User: A tryptophan sits beside another in a loop at this site on an Aspergillus cyanovirin-N domain-containing protein. How does this 91-residue minibinder meet it?

Target: MKLISTLIATTLALAASVRAADCTTGLNYCSGVLDDVDPRYNAIMRNLIIQRNGNNWWTDISDTPDNYLWHCESGGGLSIVRGCNYGCVNAGAGSSDYCRWQS

Starting binder: MKKFEKDGWNVEVQEEEGALYFKFRKVLDDGSEIIVKIAAPLDKNFDINPGVMISSYPQGSLSDDEVRKALEETLKIAKEIFEEYLAKKAQ

Co-folded model of the target and the binder:
Amino acid sequence: MKLISTLIATTLALAASVRAADCTTGLNYCSGVLDDVDPRYNAIMRNLIIQRNGNNWWTDISDTPDNYLWHCESGGGLSIVRGCNYGCVNAGAGSSDYCRWQS
Amino acid sequence: MKKFEKDGWNVEVQEEEGALYFKFRKVLDDGSEIIVKIAAPLDKNFDINPGVMISSYPQGSLSDDEVRKALEETLKIAKEIFEEYLAKKAQ
């Protein structure tokens, strides 16, 4: 029981770890890059926009996370850096993304 | 809220708290999607103060020229609607 239970729990933790990928703490991200990292980030981004702006016709939102630059917090969480009026640009792996035309 | 199509754009217009809000959506031939949102306060000149946001799906699928074209087309349509709305309100 003890060894088998420990091994089963360890295996489940590793499997969960493989399925849940985190963004890199301290980098800034476009929404599409976060979706590629892990699809769970779509709901996280939507909830943060709703907390900021409310849940209404304007914030209904398949396209709205694309108008923000996202900061990766420790523990795989997110915060909003700023709005990206003209969209966000992927700077490539290992670099922080940025807003198009920075306006 | 009004919904219609104009010049290849699906358009939604809503008035709220003294502004007109526009959502423009276009699907391109390759299946990518452009979204333009415009917020235009009714107490200000349209040319000076519209808030604009543009995005695409997939993210980053548009060139700078495609973004500029989408902005030109949608701002023209929004301005026409905004001015028409003000003219009717003034009756």

Reply: The structures and binding effects here are a prediction model's presumably sensible guesses, and none is measured. That tryptophan is target W57, which touches binder M1, E12, Q14, Y21 and K23, while its neighbour W58 meets binder Y21, K23 and K37. On the binder's fifth strand, I54 makes backbone hydrogen bonds to target N67, N85 and G87. The binder's helix lies against target Y86, R100 and W101.

User: Call the best design so far the template. What does V52->L/I54->A/R68->K do to it?

Reply: The predicted effect is strongly negative. In the template, strand residue V52 grazes target N85, I54 rests on target Y86, and helix residue R68 lies against target W101. The variant has no reliable placement. Alanine may cover Y86 too poorly, but that mutation is not isolated.

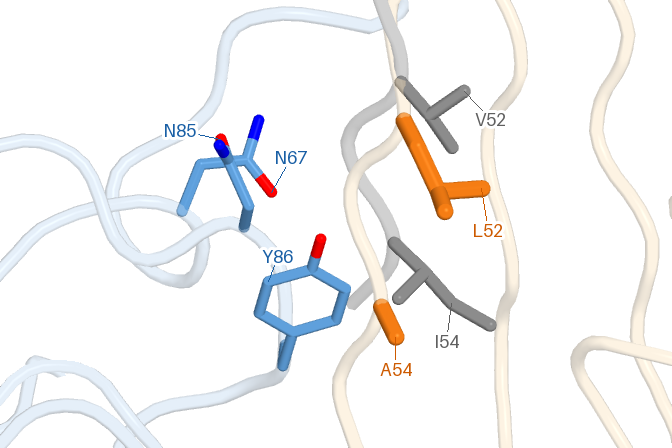
I54->A/V52->L near target N67, N85 and Y86, with old side chains gray, new ones orange and target residues blue. Each close-up shows one of several predicted models, with close polar atoms joined by dashes; a bond that most other predictions lack is treated as absent in the text.

User: What about Q59->E alone?

Reply: Its predicted effect is strongly negative, leaving the binding mode uncertain. Binder loop residue Q59 touches target C30 and hydrogen-bonds to target D66. Glutamate has a similar shape but swaps a hydrogen-bond donor for a negative charge, which the aspartate probably repels.

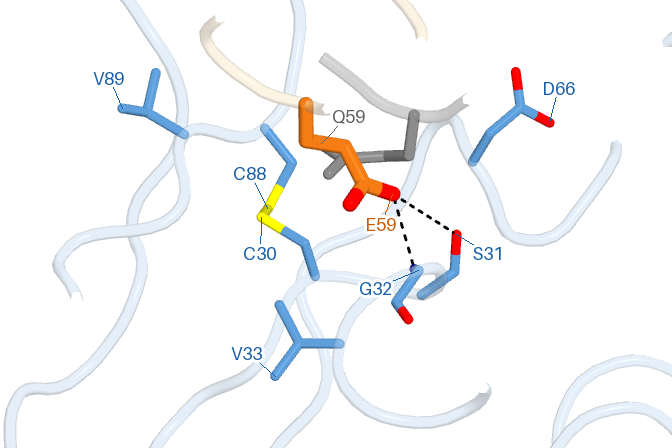
Q59->E near target C30, S31 and D66.

User: And Y57->R/G60->Q/K88->E?

Reply: The predicted effect is positive, and this variant becomes the template. None of the old residues steadily touches the target. Now R57, on the fifth strand, meets target I61 and T64 and bonds to the I61 backbone. Loop residue Q60 reaches target C30 and bonds to the backbone of target G32. These long polar side chains plausibly outweigh some hydrogen bonds lost elsewhere, though neither is tested alone. Helix residue E88 makes no steady contact.

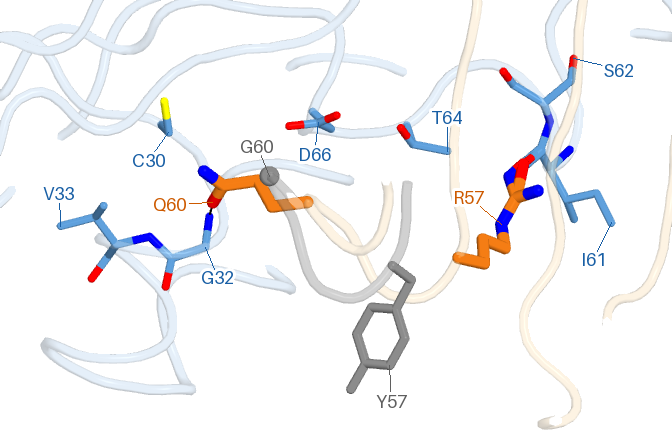
G60->Q/Y57->R near target C30, G32, I61 and T64.

User: How does I35->K/K37->E/D64->N fare?

Reply: It has a large negative predicted effect, and no dependable complex emerges. On the template's fourth strand, I35 touches target S62 and K37 bonds to the backbone of target W58. Helix residue D64 forms a salt bridge with target R100. Glutamate cannot donate lysine's hydrogen bond and asparagine lacks aspartate's charge, so either loss could matter.

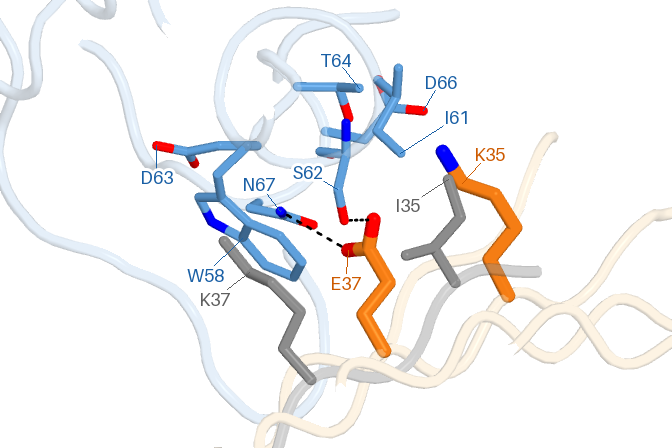
K37->E/I35->K near target W58, S62 and D63.

User: What happens with S55->Y/R57->H/S63->E?

Reply: The prediction is sharply negative, with no trustworthy placement. Template S55 sits against target T64 and bonds to target N67, R57 reaches target I61, and loop residue S63 skims target R100. Tyrosine may crowd the serine's space, while histidine may lack arginine's reach.

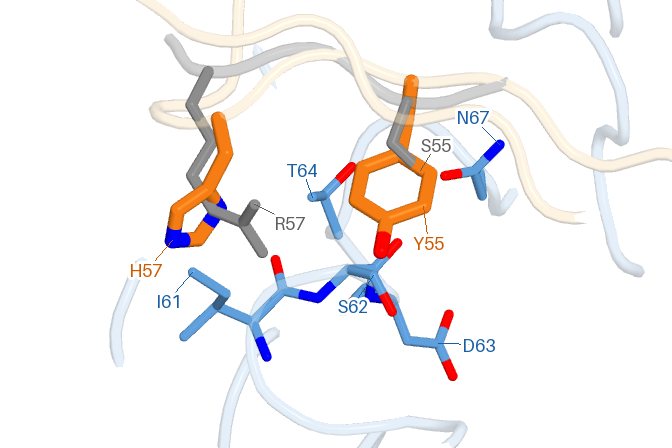
S55->Y/R57->H laid onto the template's pose, near target I61, T64 and N67.

User: And I54->A/S55->M/Q59->G?

Reply: Here the predicted effect is very negative, and the binder's position becomes uncertain. The mutations trim I54, which covers target Y86, and Q59, which meets target S31 and D66, while enlarging S55 beside target N67. Lost packing and crowding are both plausible causes.

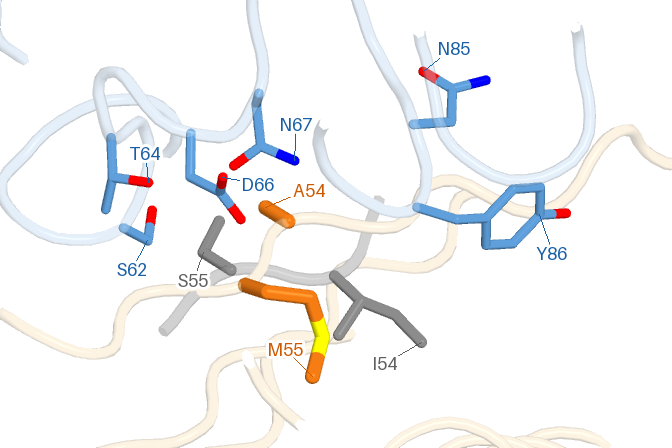
S55->M/I54->A laid onto the template's pose, near target T64, N67 and Y86.

User: What does V67->L do?

Reply: The predicted effect is strongly negative. Helix residue V67 nestles against target R100 and W101, and with leucine no convincing complex forms. Both side chains are hydrophobic, so size and branching seem to matter here.

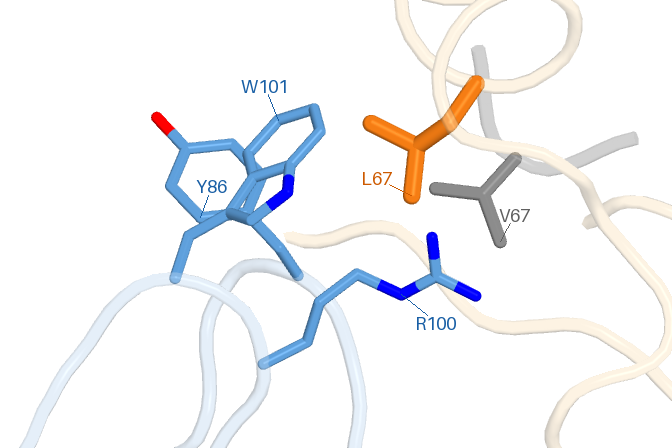
V67->L near target Y86, R100 and W101.

User: How about K23->Y/R25->I/A39->F?

Reply: This variant's predicted effect is heavily negative. On the third strand, K23 lies along target W57 and W58, bonds to the W57 backbone and pairs with target D60. Tyrosine meets only target S62. The other mutations lose light contacts with target S62 and W58, and binder E12 loses its bond to target W57, suggesting a loosened hold on the tryptophan loop.

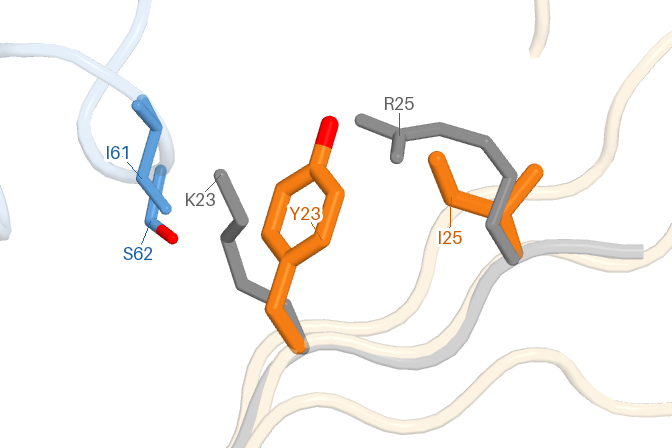
K23->Y/R25->I near target I61 and S62, with the old binder laid onto the new pose.

User: And K23->V/V52->D/M53->Y?

Reply: A strongly negative effect is predicted. Valine gives up K23's contacts and merely brushes target I61. Position 52 stays marginal, while Y53 keeps methionine's contact with target N67 and adds target C84 and N85. The binder shifts and its K37 leaves target W58, losses the new contacts apparently cannot offset.

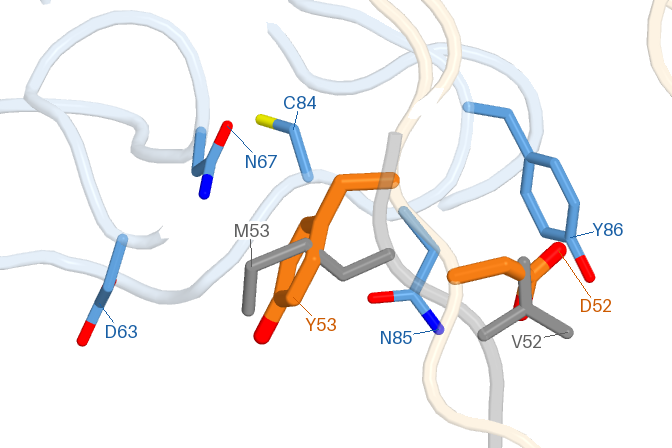
M53->Y/V52->D near target N67, C84, N85 and Y86.

User: What comes of L71->F?

Reply: The predicted effect is negative. Either side chain at this helix position touches target Y86, but with phenylalanine the binder shifts, and its E12 and K23 lose their hydrogen bonds to target W57. The larger ring may nudge the whole binder out of register.

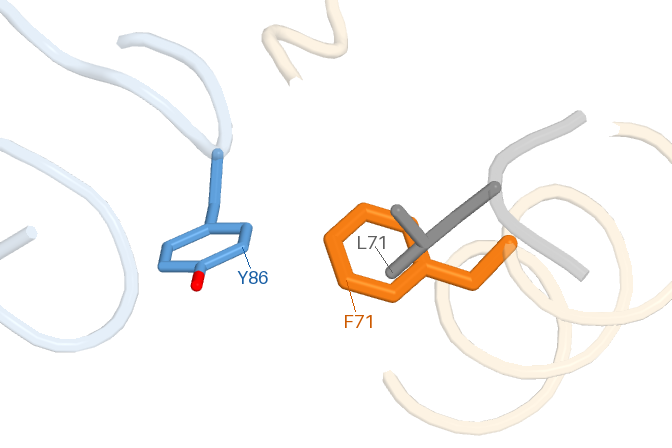
L71->F beside target Y86.

User: And G51->F?

Reply: This mutation has a positive predicted effect and joins the template. Glycine on the fifth strand has no steady target contact, whereas phenylalanine rests against target W58. The ring probably buries more of the tryptophan without displacing existing contacts.

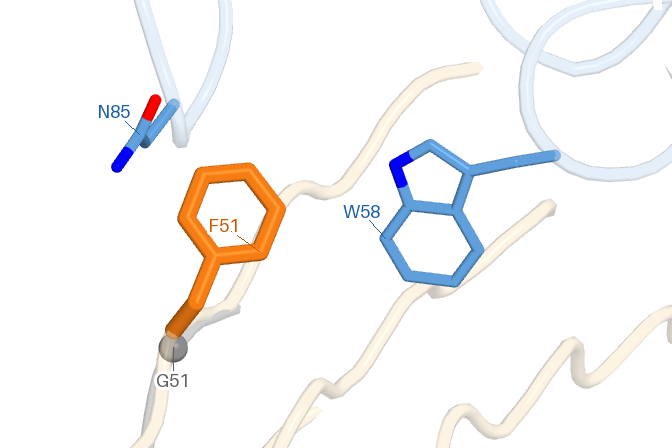
G51->F near target W58 and N85.

User: What about M53->Y/R57->V/D64->Q?

Reply: The prediction is strongly negative, with no reliable docking. Binder M53 touches target N67, R57 has no steady contact in this template, and D64 pairs with target R100. Losing that salt bridge is one plausible cause, but the mutations cannot be separated.

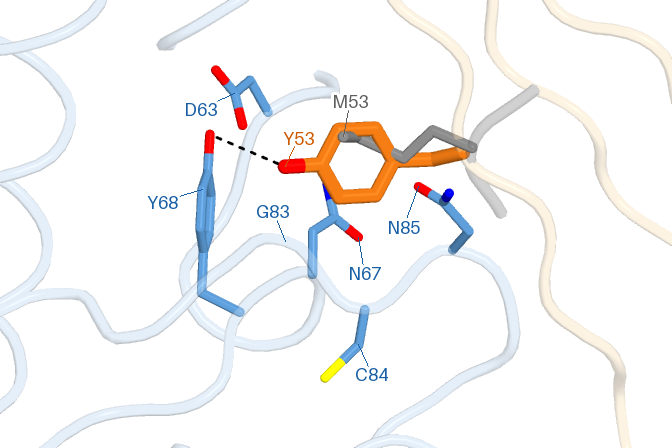
M53->Y near target N67, C84 and N85.

User: How does F51->W/I54->Y/V67->Y do?

Reply: Its predicted effect is very negative, and the complex is left uncertain. Template F51 meets target W58, I54 meets target Y86, and V67 meets target R100 and W101. Every replacement is bulkier, so overcrowding seems likely.

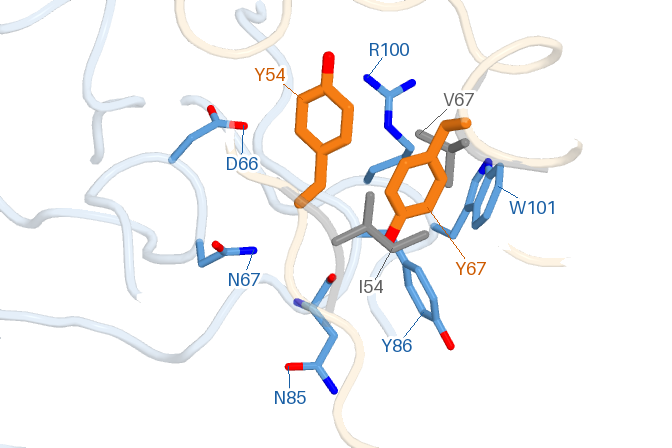
V67->Y/I54->Y laid onto the template's pose, near target Y86, R100 and W101.

User: And A39->D/V52->N/V67->A?

Reply: A large negative effect is predicted. On the fourth strand, position 39 trades contact with target W58 for a hydrogen bond to target S62. Position 52 loses its backbone bond to target N85, though A67 still touches target R100 and W101. The binder shifts and its M1 and E12 leave target W57, perhaps because aspartate suits the aromatic patch poorly.

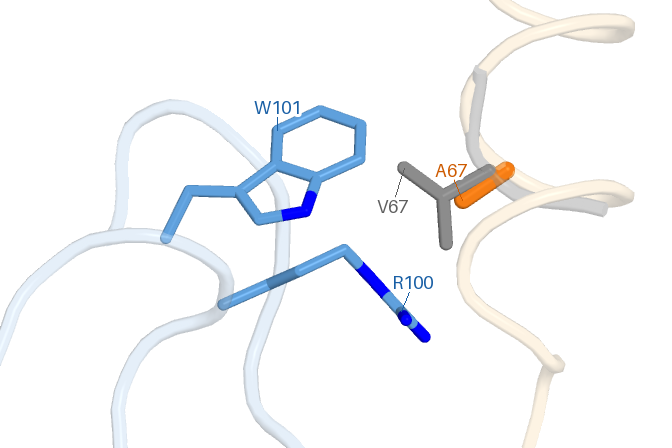
V67->A near target R100 and W101, with the old binder laid onto the new pose.

User: What does D64->L do alone?

Reply: The predicted effect is sharply negative, with no credible placement. Binder D64 pairs with target R100 and leans on target W101. Leucine could offer packing but no charge, which suggests that the salt bridge matters.

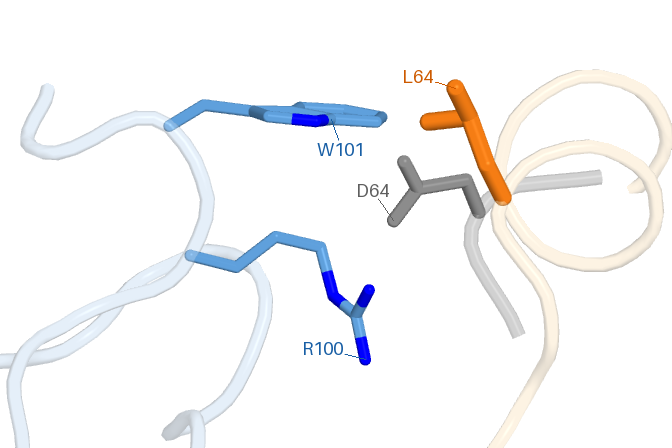
D64->L laid onto the template's pose, near target R100 and W101.

User: And R57->E?

Reply: It comes out strongly negative in the prediction, and the binding mode is unresolved. Binder R57 has no steady contact in this template, so contacts do not explain the result. Repulsion from the target's acidic D60, D63 and D66 is a possibility.

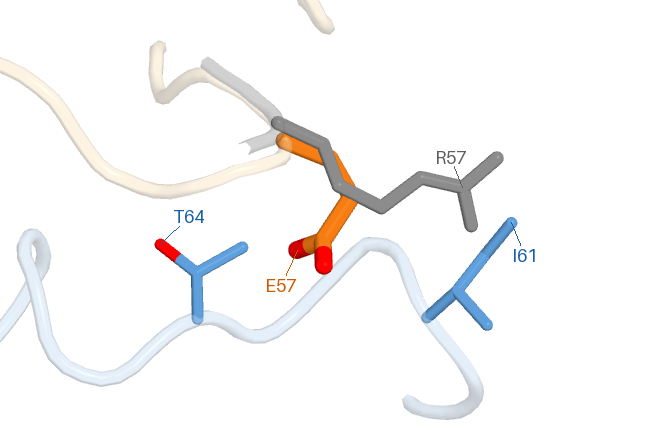
R57->E laid onto the template's pose, near target I61 and T64.

User: How about Q14->K/V27->I/K37->R?

Reply: The predicted effect is positive, and all three strand mutations enter the template. Their contacts are unchanged: K14 touches target W57, R37 touches target W58 and bonds to its backbone, and I27 has no steady partner. That leaves the gain unexplained, although added positive charge may suit this acidic region.

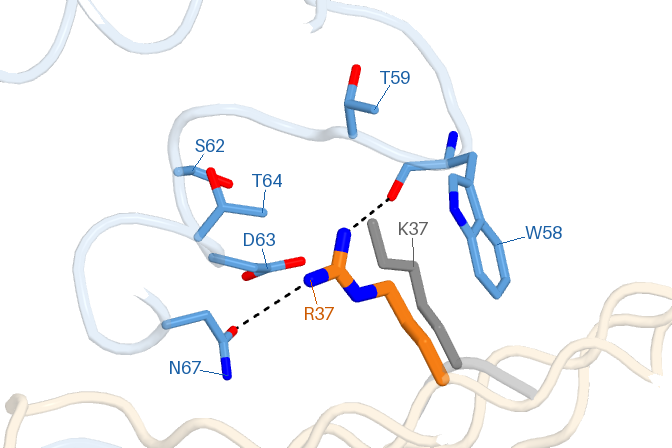
K37->R near target W58, S62 and D63.

User: What happens with K23->W?

Reply: This mutation has a strongly negative predicted effect. The new ring touches target W57 and W58, but lysine's bond to the W57 backbone disappears, and binder M1 and E12 lose W57 too. Aromatic contact seems a poor substitute for a slender hydrogen-bond donor.

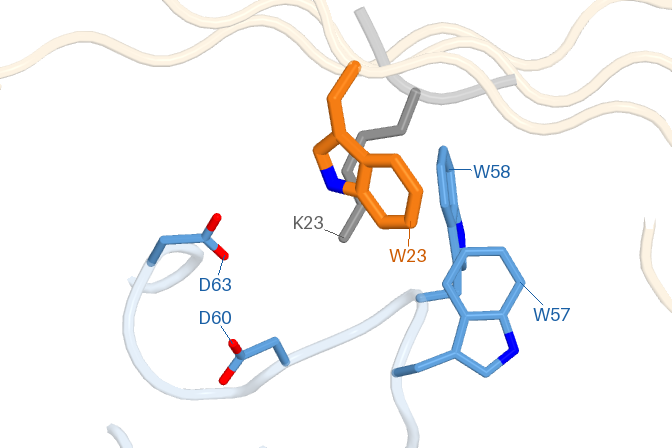
K23->W near target W57, W58 and D60.

User: And E12->L/Q60->Y/R68->I?

Reply: The predicted effect is heavily negative. On the second strand, E12's bond to target W57 gives way to a faint touch on target I61. Y60 meets target N90 in place of C30, G32 and D66, while I68 keeps contact with target W101. Binder K23 also loses target W57. The missing polar bonds probably contribute.

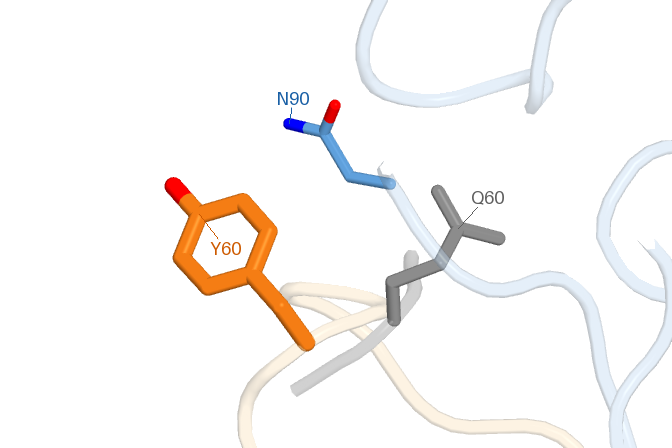
Q60->Y near target N90, with the old binder laid onto the new pose.

User: Which design is best overall?

Reply: The template carrying Q14->K/V27->I/K37->R/G51->F/Y57->R/G60->Q/K88->E. Its predicted effect relative to the start is strongly positive, and its interface is modelled with confidence.

Final binder: MKKFEKDGWNVEVKEEEGALYFKFRKILDDGSEIIVRIAAPLDKNFDINPFVMISSRPQQSLSDDEVRKALEETLKIAKEIFEEYLAEKAQ

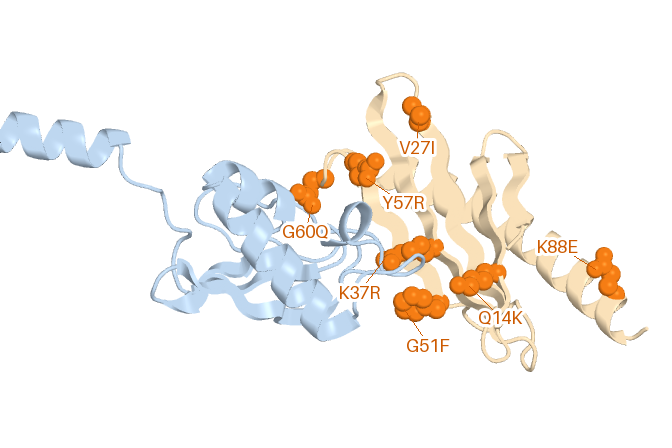
The final complex, with the target pale blue, the binder pale orange and side chains that differ from the start as orange spheres.

User: What does this target want from a binder?

Reply: The predictions favor surrounding target W57 and W58 with both packing and hydrogen bonds. Binder Y21 and F51 supply rings, E12, K23 and R37 supply polar bonds, and A39 stays small and nonpolar.

Along the binder's fifth strand, they favor backbone bonds to target N67, N85 and G87, with the branched hydrophobic V52 and I54 against target Y86. Near the target's acidic stretch, neutral donors or basic side chains fare best, as with binder Q59, Q60 and R57. On the helix, they favor acidic D64 opposite target R100, compact V67 against target W101, and L71 on target Y86.

Single mutations argue against glutamate at binder positions 57 and 59, leucine at 64, and extra bulk at 23, 67 and 71. Changes at 39, 54 and 55 also look unfavorable, though they appear only in combinations. Overall, the predictions favor reaching unused surface from small residues while avoiding larger hydrophobic side chains where the fit is already snug.